Antibody recognition of a helix-turn-helix regulator

An exposed leucine near the end of a helix marked the binding site on the target, a helix-turn-helix transcriptional regulator from Paenibacillaceae. The binder was an antibody Fv. Nothing was measured in the laboratory; all structures and binding effects were computed predictions.

Target sequence: MLSKLRQLRLQKGISQTYISKRLGFKHPSGYANIEMGRNRLSFEDAVIVADILGVEVSELQEDKVFFEQKLHVESKTSA

Starting design: VH: QVQLVQSGAEVKKPGASVKVSCKASGYTFTGDLIHWVRQAPGQGLEWMGYILPGQGFSKYNEKFRGKATMTSDTSASTAYMELSSLRSDDTAVYYCARADQLELIFDYWGQGTTVTVSS VL: DIVMTQSPSTLSASVGDRVTITCKASQDIFWSLAWYQQKPGKAPKLLISDADNLESGVPSRFSGSGSGTEFTLTISSLQPDDFATYFCQQASITPNTFGQGTKLEIK

Predicted complex (target, then binder):
């Protein structure tokens, strides 16, 4: 399934390597791991990514990329 | 082993169209972008666009919007590029290339398809 | 569009020489640069990704360096098999753009 984040990036024609560098990763795979769901995107980084992609941060919320705060609220009783 | 095998050379008259095929093997066809790159005689390389097979998702170099149409057939693991309304300056070698996970660097290339447009 | 400018356009060298080809980008592309080798009648072959990452199977005499807007490809000891045209390509944003190429001629 193509994630919303990947779709937005591919529509802009922007490499994962470019975003990795803009987020301060030492390695090109840093952002790639976020798109694969292996790592989470902090809200601070989500603001940077949204700016790069020319979208509002809210447009990224349909992806698991940075739902941690909302998921913690919704799942606060499961621990 | 990753392979991209393209269809054979084509000779066309101006105004015709051509559809170049690129059959992929050795990897998950729908997982990676397929790019198209052309090289006119004696010229450098020029990016035409990419497609993500199976998703209907594509991005074109604006220079080729309306000229090129990229499609794919996932059941045949084959990408296609159709060029319409051919002119003599469309004469070139056309390559398909796979982009890796980082998406804009081409780690495997097809052998190229020569398209010649002449009267 | 990001313009990639290679120099020199043609380079003549002898077997064993150290050869350097440069590539300049019209704007910051960080490390998003690839180097390709193309022999007559053949498709390009990827040598180096991400400015300095040597691809599997590429001889260790090839190396890449640079970041930002200036990049180099170096062949430390030129071999007869290295006769080819070399292209840089920015991989930061679309449209992907290539340098005009450097033809390496071996004396």
């Amino acid at each position: 399934m193509l994630s919303k984040l990947r779709q937005l990036r591919l529509q802009k024609g922007i490499s994962q390597t470019y975003i990795s560098k803009r987020l301060g990763f030492k390695h090109p795979s840093g952002y790639a791991n976020i798109e694969m769901g292996r790592n989470r995107l902090s809200f601070e980084d989500a603001v940077i990514v949204a700016d790069i992609l020319g979208v509002e941060v809210s447009e990224l919320q349909e992806d698991k990329v940075f739902f941690e705060q909302k998921l913690h609220v919704e799942s606060k009783t499961s621990a | 082993q990753v392979q991209l095998v393209q269809s054979g050379a084509e000779v066309k008259k101006p105004g015709a169209s051509v559809k170049v095929s690129c059959k992929a093997s050795g990897y998950t066809f729908t997982g990676d972008l397929i790019h198209w790159v052309r090289q006119a005689p004696g010229q450098g390389l020029e990016w035409m666009g990419y497609i993500l097979p199976g998703q209907g998702f594509s991005k074109y170099n604006e220079k080729f919007r309306g000229k090129a149409t990229m499609t794919s057939d996932t059941s045949a693991s084959t990408a296609y590029m159709e060029l319409s309304s051919l002119r003599s300056d469309d004469t070139a070698v056309y390559y398909c290339a796979r982009a890796d996970q980082l998406e804009l660097i081409f780690d495997y290339w097809g052998q190229g398809t020569t398209v010649t447009v002449s009267s | 569009d990001i313009v990639m400018t290679q120099s020199p356009s043609t380079l003549s060298a002898s077997v064993g020489d150290r050869v350097t080809i440069t590539c300049k980008a019209s704007q910051d592309i960080f490390w998003s640069l690839a180097w390709y080798q193309q022999k007559p009648g053949k498709a390009p072959k990827l040598l180096i990704s991400d400015a300095d990452n040597l691809e599997s199977g590429v001889p260790s005499r090839f190396s890449g360096s640079g970041s930002g807007t200036e990049f180099t490809l170096t062949i430390s000891s030129l071999q007869p098999d290295d006769f080819a045209t070399y292209f840089c390509q920015q991989a930061s944003i679309t449209p992907n753009t290539f340098g005009q190429g450097t033809k390496l001629e071996i004396k």

Binder residues carry H: or L: for the heavy or light chain, and target residues have no prefix. Numbering is sequential along each chain.

In the starting model, that leucine, L10, lay against H:L33 and H:Y50. Hydrogen bonds ran from H:Y50 and H:K59 to the backbone of L10 and Q11, while the light chain paired its own backbone with the following loop, G13 to S15.

The first trial, L:F30L + L:T94D, replaced a phenylalanine resting on Y18, K21 and R22 and a threonine bonded backbone to backbone with G13. The variant ranked lower than the start. It could not be placed reliably on the target, so contacts offered no explanation.

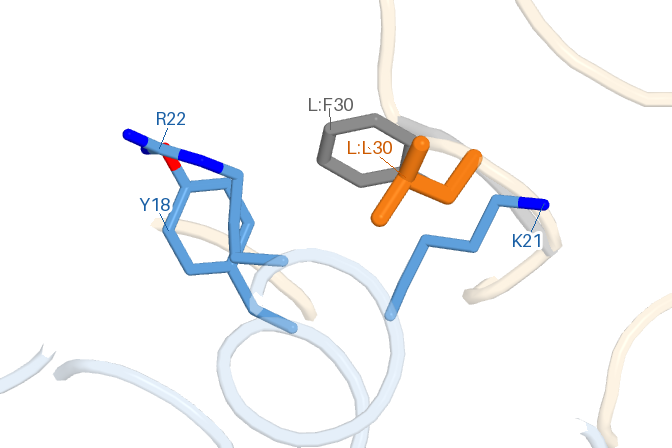
L:F30L laid onto the earlier pose beside Y18, K21 and R22, with the old side chain gray, the new one orange and target residues blue. Each close-up shows one of several predicted models, with close polar atoms joined by dashes; the text counts only contacts that most of the models share.

Trial 2, L:A91I, enlarged an alanine that only grazed S15. The replacement was predicted to be tolerated, without gain, and was not kept. The isoleucine hydrogen-bonded to S15 through its backbone, so the added bulk apparently contributed little.

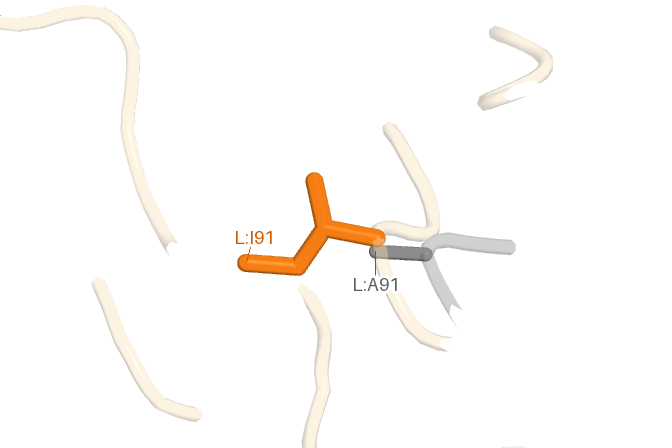
L:A91I, with no target residue near enough to be drawn.

In trial 3, H:F57L replaced a CDR-H2 ring that lay against Q11. Computed binding went up, making this the best design so far. The leucine touched Q7, L10 and Q11, suggesting that a branched aliphatic group fitted this helix face better than a flat ring.

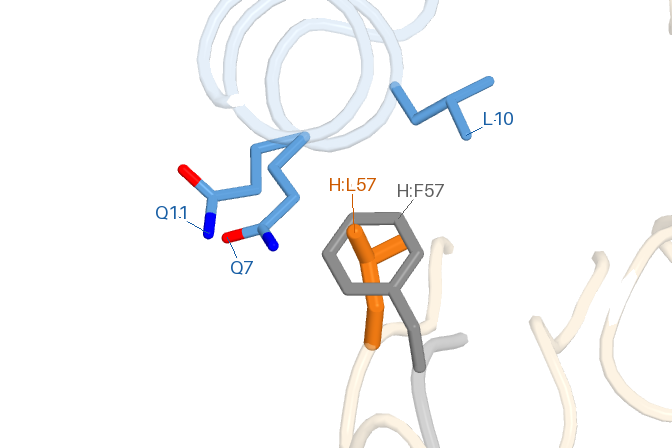
H:F57L beside Q7, L10 and Q11.

Trial 4, L:S32L, changed a serine in marginal contact with S15 and T17. It was predicted to destabilize the complex and was dropped. No dependable model of the bound variant emerged, leaving crowding by the larger side chain as only a guess.

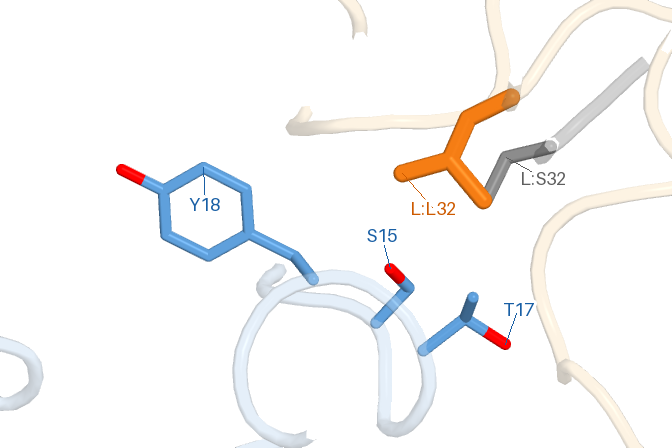
L:S32L near S15, T17 and Y18.

In trial 5, H:L104F replaced a CDR-H3 leucine that touched S15. The change was computed to be favorable and was carried forward. The phenylalanine covered L10, G13, I14 and S15, and its broad ring probably buried more surface where helix met loop.

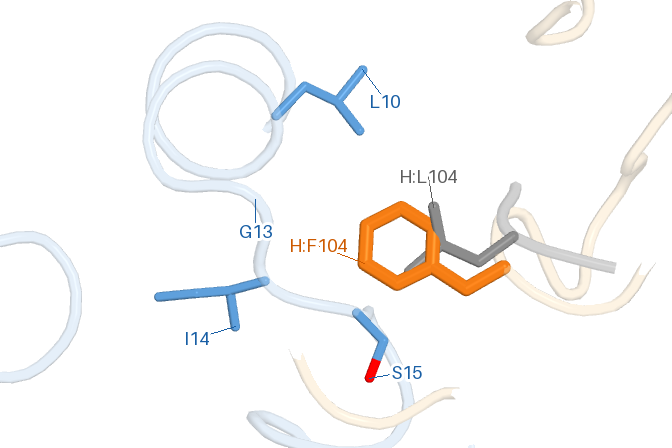
H:L104F with L10, G13, I14 and S15.

Trial 6, H:L57H + L:F30Q, exchanged the leucine then lying on Q7 and L10 and the phenylalanine on Y18 and K21. Computed binding went down. The histidine hydrogen-bonded to the backbone of L10 and Q11 but left Q7, the glutamine kept only K21, and L:W31 lost K21. The new bonds may not have repaid the lost packing, though neither replacement was tested alone.

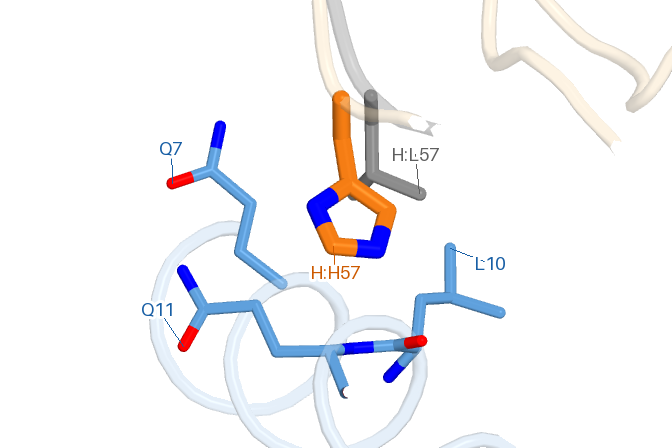
H:L57H beside Q7, L10 and Q11.

Trial 7, H:L57R + L:I93L, changed the same leucine together with an isoleucine touching I14 and Y18. This pair ranked lower than the best design so far. L:L93 preserved those contacts, while the arginine hydrogen-bonded to Q7 and touched Q11 but left L10. Reduced nonpolar cover of L10 was one possible cause.

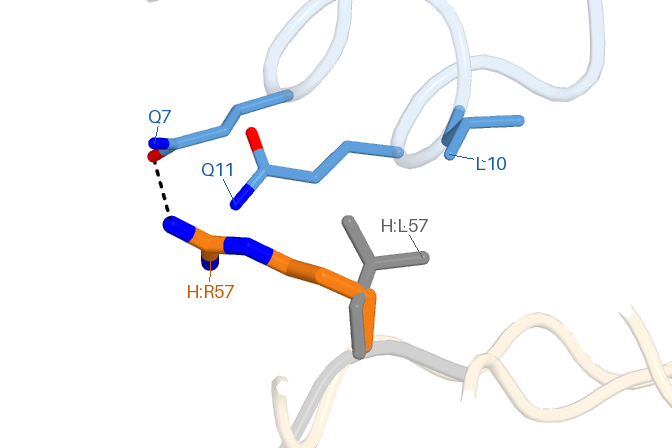
H:L57R beside Q7, L10 and Q11.

In trial 8, H:Q55V + L:W31E replaced a glutamine with no lasting target contact and a tryptophan spread over T17, K21, K26, H27 and P28. The combination was predicted to stabilize the complex, and both replacements were kept. The valine reached L2, and the glutamate formed a salt bridge with K21. Either the nonpolar contact or the charge pairing could have outweighed the loss of the tryptophan's broad footprint.

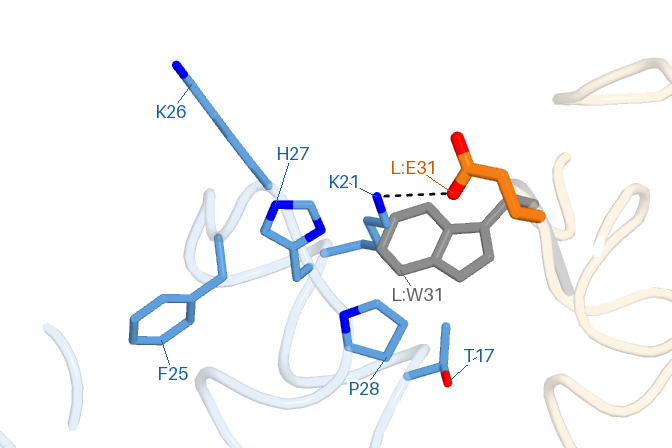
L:W31E among T17, K21, F25, K26, H27 and P28.

Trial 9, H:G31Y + H:E103Q, altered a glycine whose backbone bonded to R6 and a glutamate that formed salt bridges with R6 and R9, touched Q16 and sat near the like-charged E35. The pair was predicted to be damaging. The tyrosine only brushed R6, and the glutamine S15 and T17. H:L102 gained hydrogen bonds to T17, but H:F104 left L10. Losing the hold on the arginines probably cost more than the rearrangement returned.

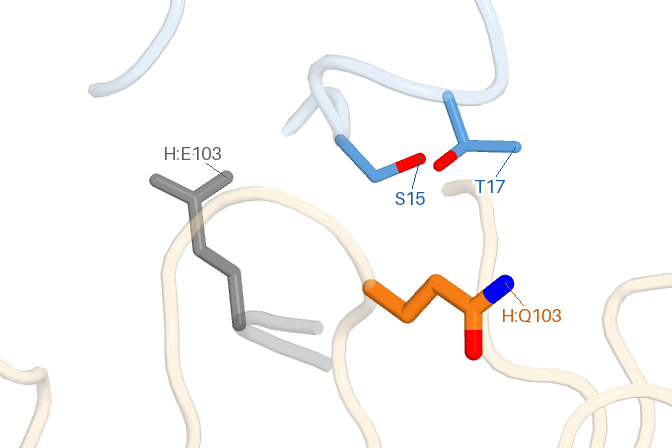
H:E103Q near S15 and T17, with the old binder laid onto the new pose.

In trial 10, L:F30L + L:S92R replaced the phenylalanine on Y18 and K21 and a serine whose backbone bonded to S15. The result was computed to be unfavorable. The arginine kept those bonds and reached Y18, while the leucine touched Y18 and R22. Packing lost elsewhere, by H:L52 on L2, H:L57 on Q11 and L:I93 on Y18, may have been responsible.

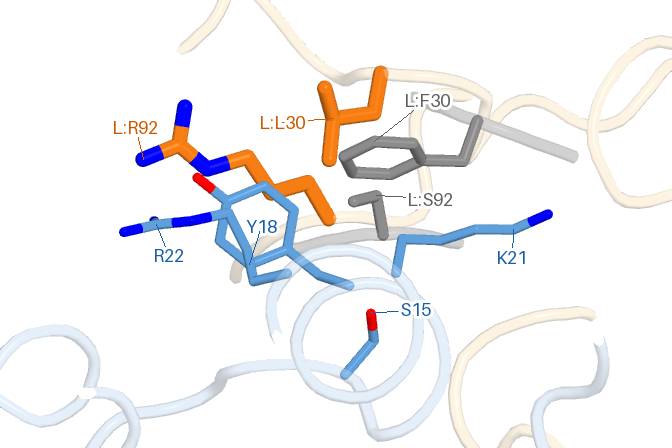
L:F30L + L:S92R with S15, Y18, K21 and R22.

Trial 11, H:F104I + L:I93V, changed the ring spanning L10 and the loop, along with the isoleucine on I14 and Y18. Computed binding fell. H:I104 merely skimmed T17, the valine kept only Y18, and CDR-H2 lost L2. The smaller side chains probably left the area around I14 underfilled.

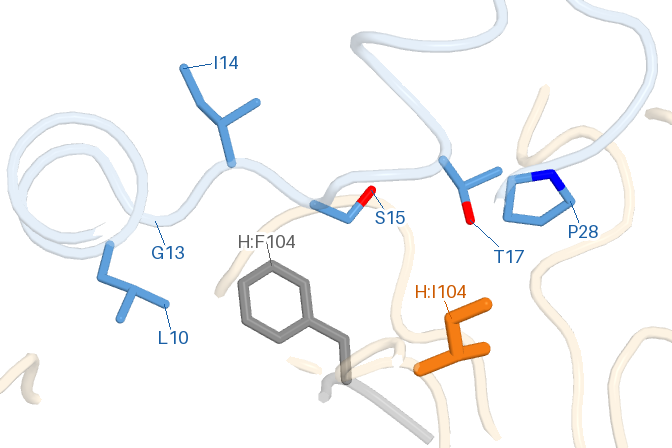
H:F104I with L10, G13, I14, S15, T17 and P28.

Trial 12, H:E103D, shortened the glutamate paired with R6 and R9. Computed binding was essentially unchanged, and the glutamate stayed. Aspartate retained the salt bridges, touched L10 instead of Q16 and remained near E35, suggesting that charge mattered more than length.

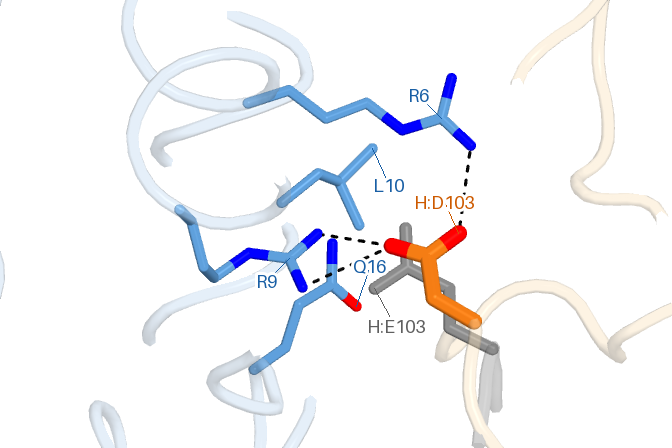
H:E103D with R6, R9, L10 and Q16.

In trial 13, H:L52F + L:T94G replaced a leucine touching L2 and the threonine packed and hydrogen-bonded against G13. The variant ranked lower. The phenylalanine extended to R6 and L10, but H:G31 lost R6 and H:F104 lost L10, while the glycine kept only the backbone pairing with G13. The ring may have displaced useful neighbors, or the threonine side chain may have been missed.

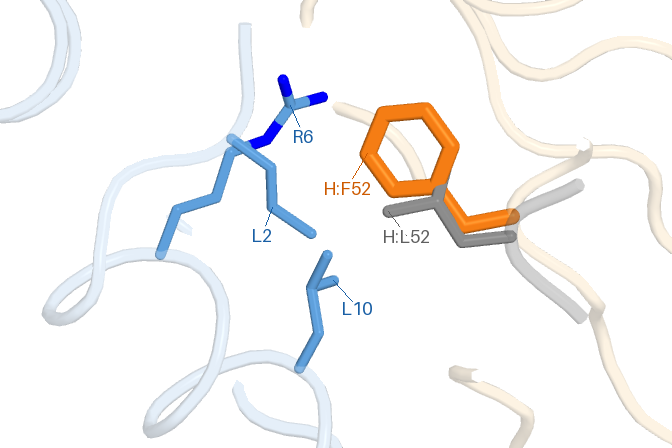
H:L52F beside L2, R6 and L10.

Trial 14, H:K59D + L:A91T, changed the lysine bonded to the Q11 backbone and an alanine whose backbone by then bonded to S15. Computed binding went down sharply. The threonine kept the S15 bond, but the aspartate found no stable partner, L:I93 left Y18, and L:T94 lost its side-chain bond to G13. Exposed carbonyls at a helix's C-terminal end generally favor positive charge, making the charge reversal the likelier cause, though it was not isolated.

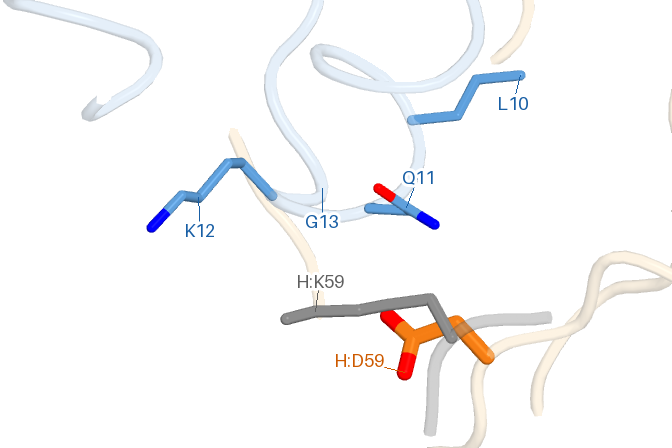
H:K59D near L10, Q11, K12 and G13.

In trial 15, L:S32A + L:S92L replaced the serine skirting S15 and T17 and the serine bonded through its backbone to S15. The pair was predicted to be advantageous and was adopted. The leucine kept the backbone bonds and added packing on T17 and Y18, while the alanine scarcely met T17. L:E31 gained P28, although L:F30 lost Y18 and CDR-H2 lost L2. The leucine's packing plausibly helped, but its share could not be separated from the alanine's.

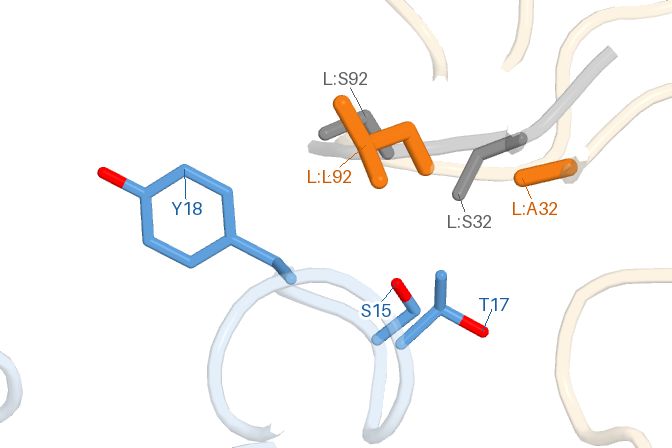
L:S32A + L:S92L with S15, T17 and Y18.

Trial 16 repeated H:E103D in this new setting, where the glutamate still bridged R6 and R9 near E35. The variant ranked about level and was not kept. Aspartate held the salt bridges, touched L10 and no longer lay close to E35, while L:E31 lost P28. Again the conserved charge pairing seemed to dominate.

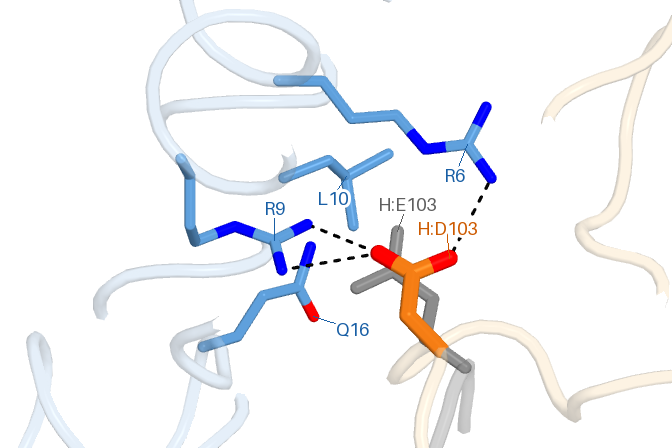
H:E103D in the updated design, with R6, R9, L10 and Q16.

The best design overall carried H:Q55V + H:F57L + H:L104F + L:W31E + L:S32A + L:S92L. It ranked far higher than the start, and its interface was predicted with confidence.

Final design: VH: QVQLVQSGAEVKKPGASVKVSCKASGYTFTGDLIHWVRQAPGQGLEWMGYILPGVGLSKYNEKFRGKATMTSDTSASTAYMELSSLRSDDTAVYYCARADQLEFIFDYWGQGTTVTVSS VL: DIVMTQSPSTLSASVGDRVTITCKASQDIFEALAWYQQKPGKAPKLLISDADNLESGVPSRFSGSGSGTEFTLTISSLQPDDFATYFCQQALITPNTFGQGTKLEIK

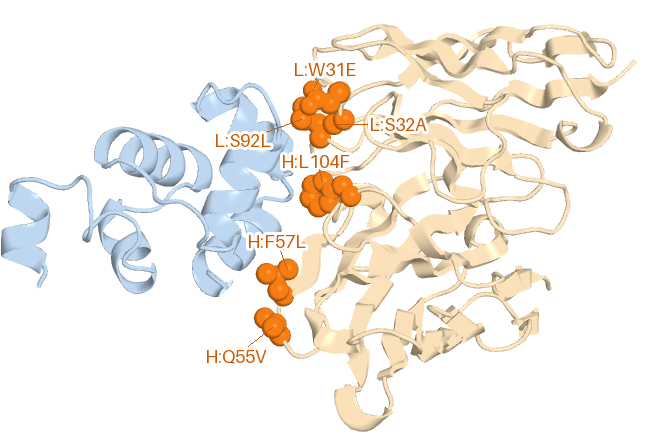
The final complex, with the target pale blue, the binder pale orange and side chains that differ from the start as orange spheres.

The predictions favored nonpolar cover over L10 and the adjoining loop, alongside the unvaried H:L33 and H:Y50. Leucine at H:57 and phenylalanine at H:104 had the clearest support, since each was tested alone. Valine at H:55, glutamate at L:31 facing K21, alanine at L:32 and leucine at L:92 were favored only as members of pairs.

Around that core, the models favored an acid of either length at H:103 for R6 and R9, lysine at H:59 for the helix end, and a CDR-L3 backbone paired with G13 and S15, with L:I93 against I14 and Y18. They disfavored leucine at L:32 and, on the weaker evidence of paired replacements, polar residues at H:57, loss of the ring at L:30 or H:104, a neutral H:103 and, most strongly, an acid at H:59.